Q: The target is a bacterial YjzC family protein: MPVFQKEKTMASKPVFRPGQEAPRSGQWEQIGPRGGRTGNERTVTRGEPLPPTPRPGMGYILVDPTKHGGRSK

The starting binder is a nanobody: QVQLVESGGGLVQPGGRLRLSCAASGFTDSYIFFQWYRQSPGTERELVAAINSNGRVIDYGDSVKGRFTISRDNAKTTVYLEMNSLKPEDTATYYCSAVDSKPQYWGRGTQVTVSS

Structure prediction before any mutation:
């Protein structure tokens, strides 16, 4: 299998959908329906629902968690 | 059961205006958010606007900013899309959608045609 598959540089990150509560504060990247990275990020606070996406079927991955006093959830 | 019913679509000249309504029924709690998507033949559905359960606007699509306004009635589960300065490229089927903790719900759509 080609090694240029970007999503496999580490264990796959969990993908979240619009409306699911963010388990951690930070920058969340919109990803395409097939898992393609878009580079478009939204700031979302832990416990708040992930926002709508430009197209149906897109999701979010956490790319830059915000620091907390202690540990992130 | 959950139902979303769009209304208010129609034929309008360029520069005209329309107001779309989305009546939601069968829900017992507030939605996480309501949204409008649209789709022209041969294209993917694209986000037009979204509003959260508190009445705060979340997003507008870039092509409609400044021309369209999403709002809701706090006493009812009705969401509106006020469309001003309509252009031929706004011609599409407009779908209301609601998101809660389960999968996204969709209405059947209402046609908007902007023709000179």
């Amino acid at each position: 299998m080609p090694v240029f598959q970007k999503e496999k540089t580490m264990a796959s990150k969990p993908v979240f959908r619009p409306g699911q509560e963010a388990p951690r504060s930070g920058q969340w990247e919109q990803i395409g329906p097939r898992g393609g990275r878009t580079g478009n990020e939204r700031t979302v606070t832990r416990g708040e629902p992930l926002p709508p996406t430009p197209r149906p079927g897109m999701g979010y991955i956490l790319v830059d968690p915000t620091k907390h006093g202690g540990r992130s959830k | 059961q959950v139902q979303l019913v769009e209304s208010g679509g129609g034929l309008v000249q360029p520069g005209g205006r329309l107001r779309l309504s989305c009546a939601a029924s069968g829900f017992t709690d507030s939605y996480i958010f309501f949204q409008w998507y649209r789709q022209s033949p041969g294209t993917e559905r694209e986000l037009v606007a979204a509003i959260n359960s508190n009445g705060r606007v979340i997003d507008y699509g870039d092509s409609v900013k400044g021309r369209f306004t999403i709002s809701r009635d706090n006493a009812k589960t009705t969401v509106y899309l006020e469309m001003n300065s309509l252009k031929p490229e706004d011609t599409a089927t407009y779908y209301c959608s609601a998101v809660d903790s389960k999968p996204q719900y969709w209405g059947r759509g209402t046609q908007v045609t902007v023709s000179s």

Where do they meet?

A: All structures and outcomes here are predicted; none is measured. Numbering runs sequentially along each chain. The nanobody covers the target's proline-rich stretch from P49 to P56, plus P18 and G19. Binder Y37 and L47 hydrogen-bond to the target backbone, while binder E44 and D59 form salt bridges with target R55 and R42, respectively.

Q: In CDR2, A50 rests on target P52; in CDR3, V99 grazes target P18 and G19. Does A50F/V99Y leave binding unchanged?

A: No, predicted binding drops sharply, with no reliable pose. The two rings may be too bulky.

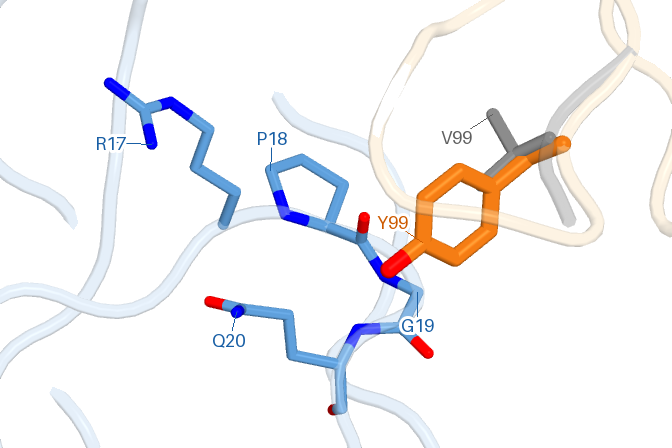
V99Y, overlaid on the earlier pose near target P18 and G19, with the old side chain gray, the new orange and target residues blue. These views use one predicted model apiece and draw its polar contacts as dashes; the text goes by what most predictions agree on, which may be fewer bonds.

Q: Does Y31R/V99L/S101R raise, lower or preserve binding? Unlike V99, neither Y31 in CDR1 nor S101 in CDR3 has a steady contact.

A: It raises predicted binding and becomes the running best. L99 packs against target P18, G19 and P52, R31 meets P49, and R101 brushes P18 through E21. Binder F33 trades target P18 for P49 and L50, Q35 gains P52, and I32 loses its contacts. Leucine may fill the space better, and the arginines may suit acidic E21, but no mutation is isolated.

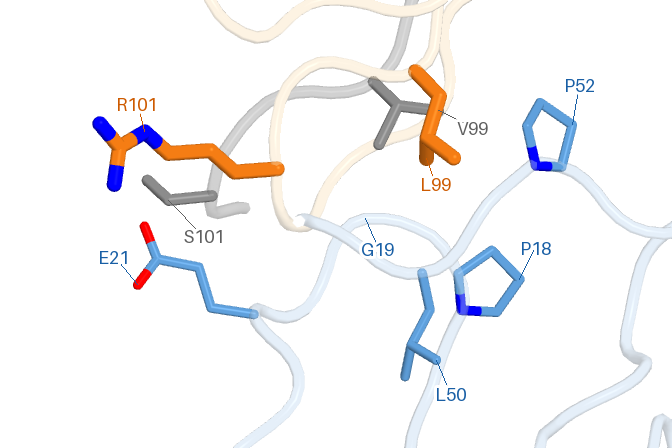
V99L/S101R beside target P18, G19, E21 and P52.

Q: F33 in CDR1 lies along target P49 to P52, and L99 spans P18, G19 and P52. Does F33M/L99V bind more tightly than the running best?

A: No, modelled binding is far weaker, and the pose is uncertain. Losing a ring and shortening leucine probably weakens packing on the prolines.

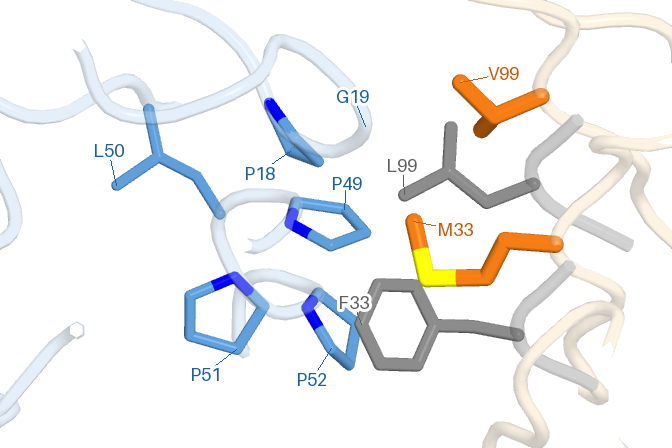
F33M/L99V with target P18, G19 and P49 to P52.

Q: R31 shares target P49 with F33. Is R31N/F33D harmful or helpful?

A: Very harmful, by prediction, with no dependable pose. Aspartate is probably costly to bury against proline rings.

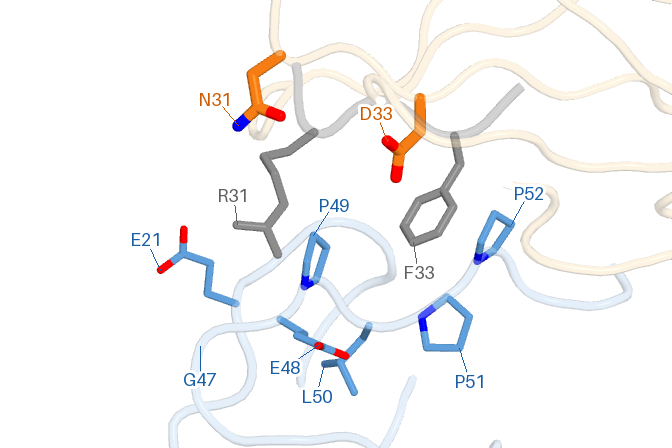
R31N/F33D near target E21 and G47 to P52.

Q: R31E/L99F alters the residues on target P49 and the P18 patch. Is binding unchanged?

A: No, computed binding falls steeply. No trustworthy pose shows why, though glutamate may repel target E21, or phenylalanine may crowd the patch.

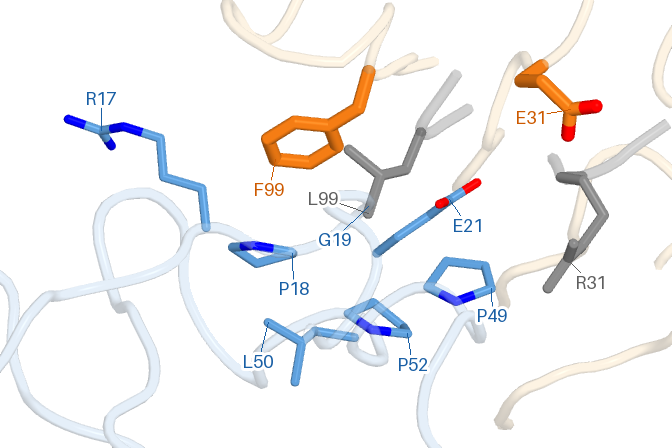
R31E/L99F near target P18, G19, E21 and P49.

Q: I58 in CDR2 skims target P51 and P52, and R101 skims P18 through E21. Which way does I58Y/R101E move binding?

A: Far down, in the prediction. Y58 packs against target P51 and binder L47 gains P52, but E101 sits near target E21. Repulsion between the acids plausibly outweighs the added packing.

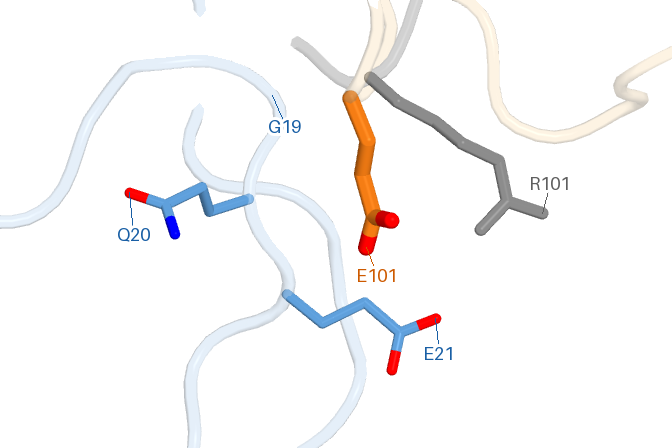
R101E beside target G19, Q20 and E21.

Q: A50I/D59G/R101L changes a contact with target P52, the bridge to R42 and a light touch around E21. Does it bind more tightly?

A: No, it is expected to bind far more weakly, and finds no clear placement. Glycine cannot keep the salt bridge, though the other mutations may also hurt.

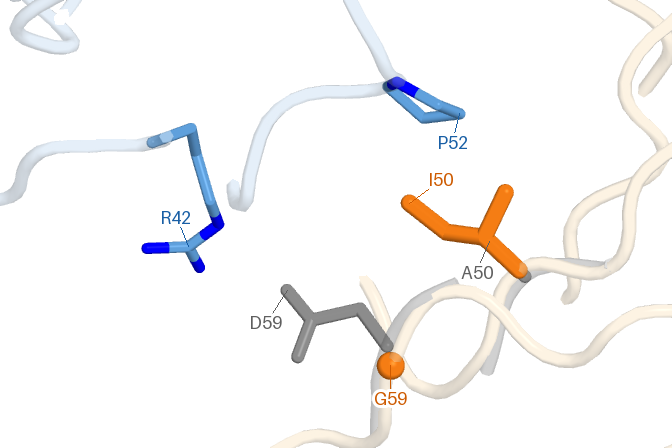
A50I/D59G, overlaid on the earlier pose near target R42 and P52.

Q: In CDR1, R31, F33 and Q35 together cover target P49 to P52. Does R31Y/F33I/Q35V help or harm?

A: It greatly harms the modelled complex, leaving the pose unresolved. Branched isoleucine and valine may follow this surface poorly.

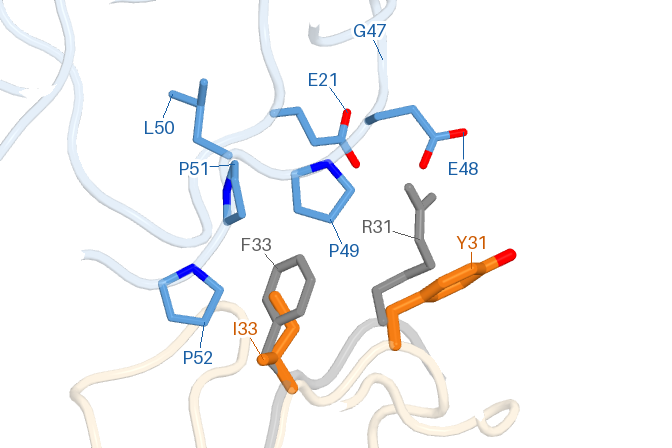
R31Y/F33I, overlaid on the earlier pose near target E21 and G47 to P52.

Q: R31F/F33L puts a ring at the target P49 contact and removes the one along P49 to P52. Does binding stay the same?

A: No, predicted binding is much lower, without a convincing pose. A ring at 31 apparently cannot make up for the side chains lost.

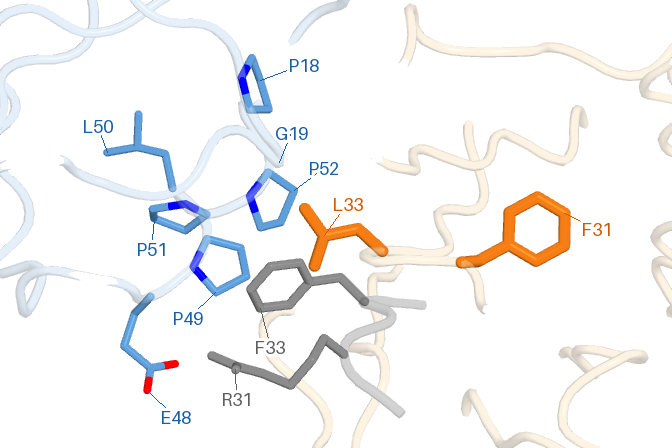
R31F/F33L with target P18, G19 and E48 to P52.

Q: L99 touches target P18, G19 and P52, while R101 grazes E21 and its neighbours. Does L99P/R101K raise, lower or preserve binding?

A: It lowers computed binding greatly. P99 keeps only target G19, and K101 has no steady partner. Binder F33 gains target P18 and G19 but loses L50, and Q35 leaves P52. Proline probably lacks leucine's reach.

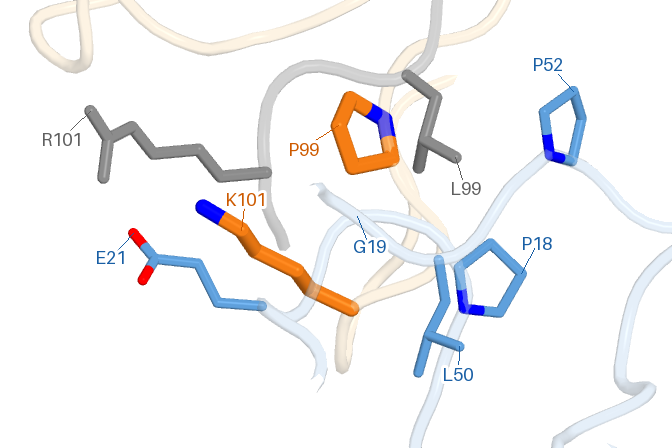
L99P/R101K beside target P18, G19, E21 and P52.

Q: I32 in CDR1 has no steady target contact now. Does the I32T variant bind more tightly?

A: Yes, it is predicted to, and becomes the running best. T32 has no steady contact either, so any effect is presumably indirect. Neighbouring R31 forms a salt bridge with target E21 in this design, perhaps reflecting a better-placed loop.

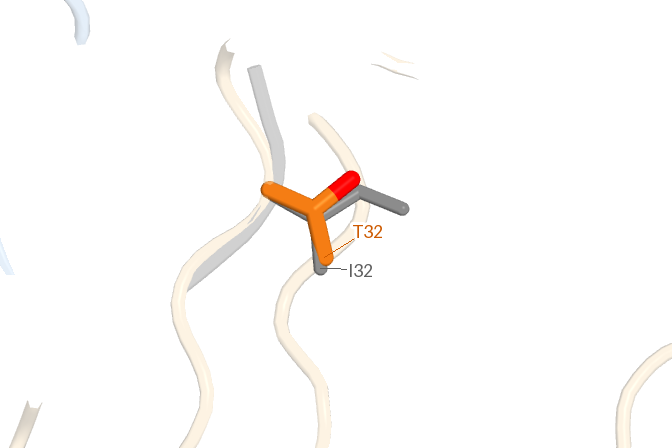
I32T, with no target residue close enough to draw.

Q: F33 and L99 both lean on target P52 and nearby prolines. Is F33H/L99M helpful or harmful?

A: Severely harmful in the prediction, with no settled pose. Histidine may be too polar here, or methionine too flexible.

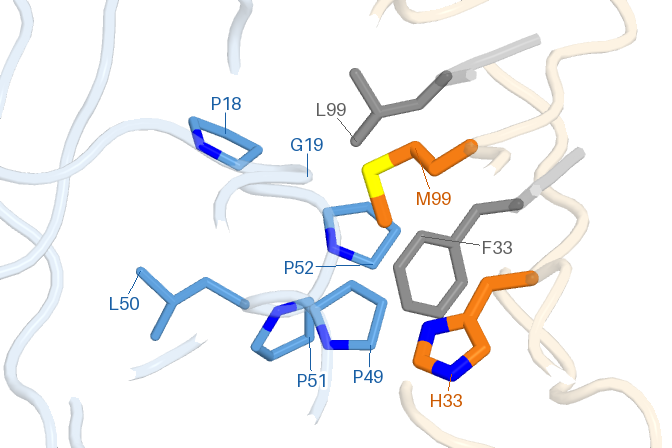
F33H/L99M with target P18, G19 and P49 to P52.

Q: R31 pairs with target E21, R101 brushes it, and I58 skims P51 and P52. Does R31Y/I58E/R101F leave binding unchanged?

A: No, expected binding plunges, and the placement is unreliable. Removing both positive charges near E21 is a plausible cause.

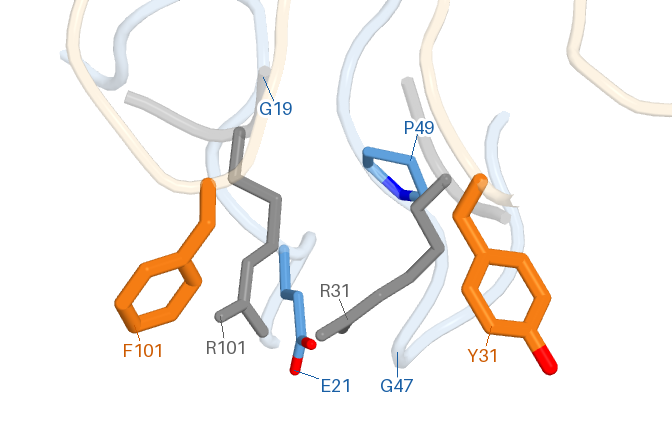
R31Y/R101F, overlaid on the earlier pose near target G19, E21 and P49.

Q: What does R31K/F33K do to binding? It changes the bridge to target E21 and the ring along P49 to P52.

A: It lowers modelled binding drastically, with no credible pose. Position 31 stays positive, so suspicion falls mainly on the charge placed against the prolines.

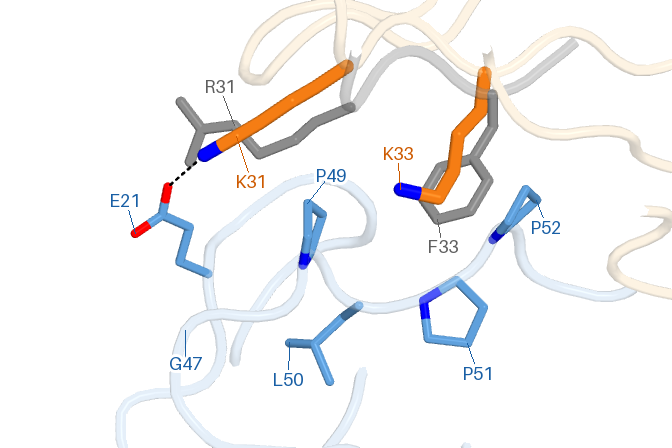
R31K/F33K near target E21 and P49 to P52.

Q: F33Y/D59E alters that same ring and the bridge to target R42. Is binding tighter?

A: No, predicted binding is essentially unchanged, so the running best stays. Y33 packs against target P49, P51 and P52 and hydrogen-bonds to the P49 backbone. E59 still pairs with R42, while binder A50 loses P52. Keeping the ring and the charge seems sufficient.

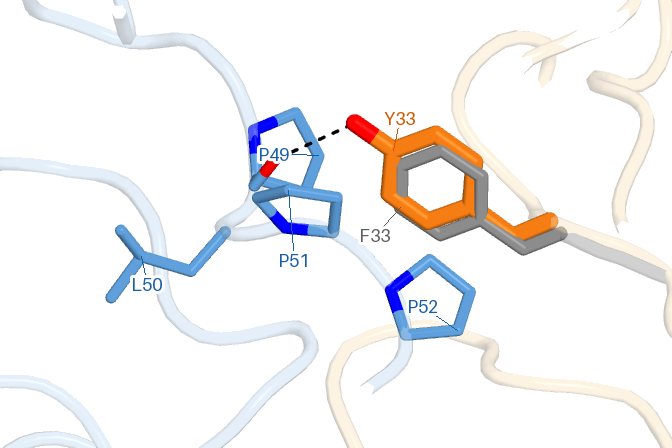
F33Y along target P49 to P52.

Q: V57 in CDR2 and P103 in CDR3 lack steady target contacts. Is V57P/P103R harmful or helpful?

A: Helpful, by prediction, and it becomes the running best. Neither new residue has a steady contact to explain this. Altered loop shape may contribute, since binder R31 now bridges to target E48 as well as E21, and R101 bridges to E21.

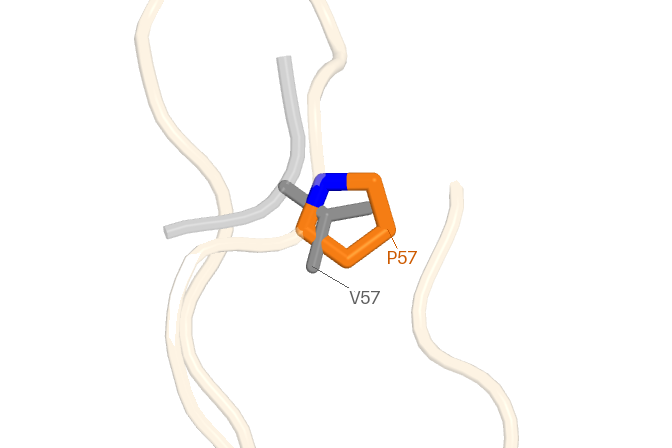
V57P, with no target residue near enough to show.

Q: R31 holds target E21, E48 and P49, and L99 covers P18, G19 and P52. Does R31N/L99P leave binding unchanged?

A: No, computed binding is far lower. N31 has no steady contact, and P99 misses target P52. Those losses likely outweigh the new packing by binder F33, Y37 and I58.

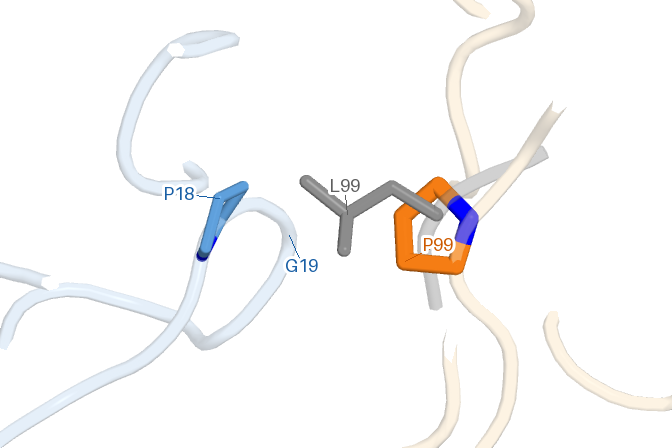
L99P near target P18 and G19, with the old binder overlaid on the new pose.

Q: Which design is best overall?

A: The one carrying Y31R/I32T/V57P/V99L/S101R/P103R, which has a confidently modelled interface and is predicted to be far better than the start: QVQLVESGGGLVQPGGRLRLSCAASGFTDSRTFFQWYRQSPGTERELVAAINSNGRPIDYGDSVKGRFTISRDNAKTTVYLEMNSLKPEDTATYYCSALDRKRQYWGRGTQVTVSS

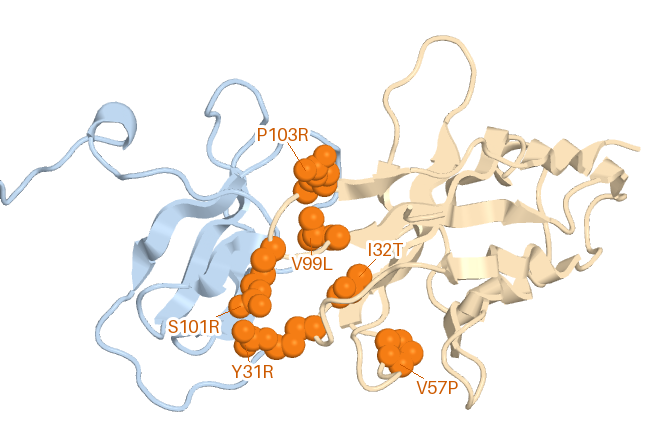
The final complex, target pale blue and binder pale orange, with side chains changed from the start as orange spheres.

Q: What does this target want from a binder?

A: The predictions favor nonpolar packing on its prolines, bordered by complementary charges. Binder position 33 suits phenylalanine, or apparently tyrosine, along target P49 to P52. Leucine at 99 spans target P18, G19 and P52, with binder Q35 and a small A50 also against P52. Arginines at 31 and 101 meet the acidic patch around target E21, while acids at 44 and 59 meet target R55 and R42. Framework Y37, R45, L47 and W106 hold target T53 to P56, though no variant tests them. Away from the contacts, T32 and the P57/R103 pair are favored.

The predictions argue against aliphatic, charged or histidine side chains at 33, proline or aromatics at 99, acids at 31 or 101, and bulk at 50. Each warning comes from combined mutations, so individual blame remains an inference.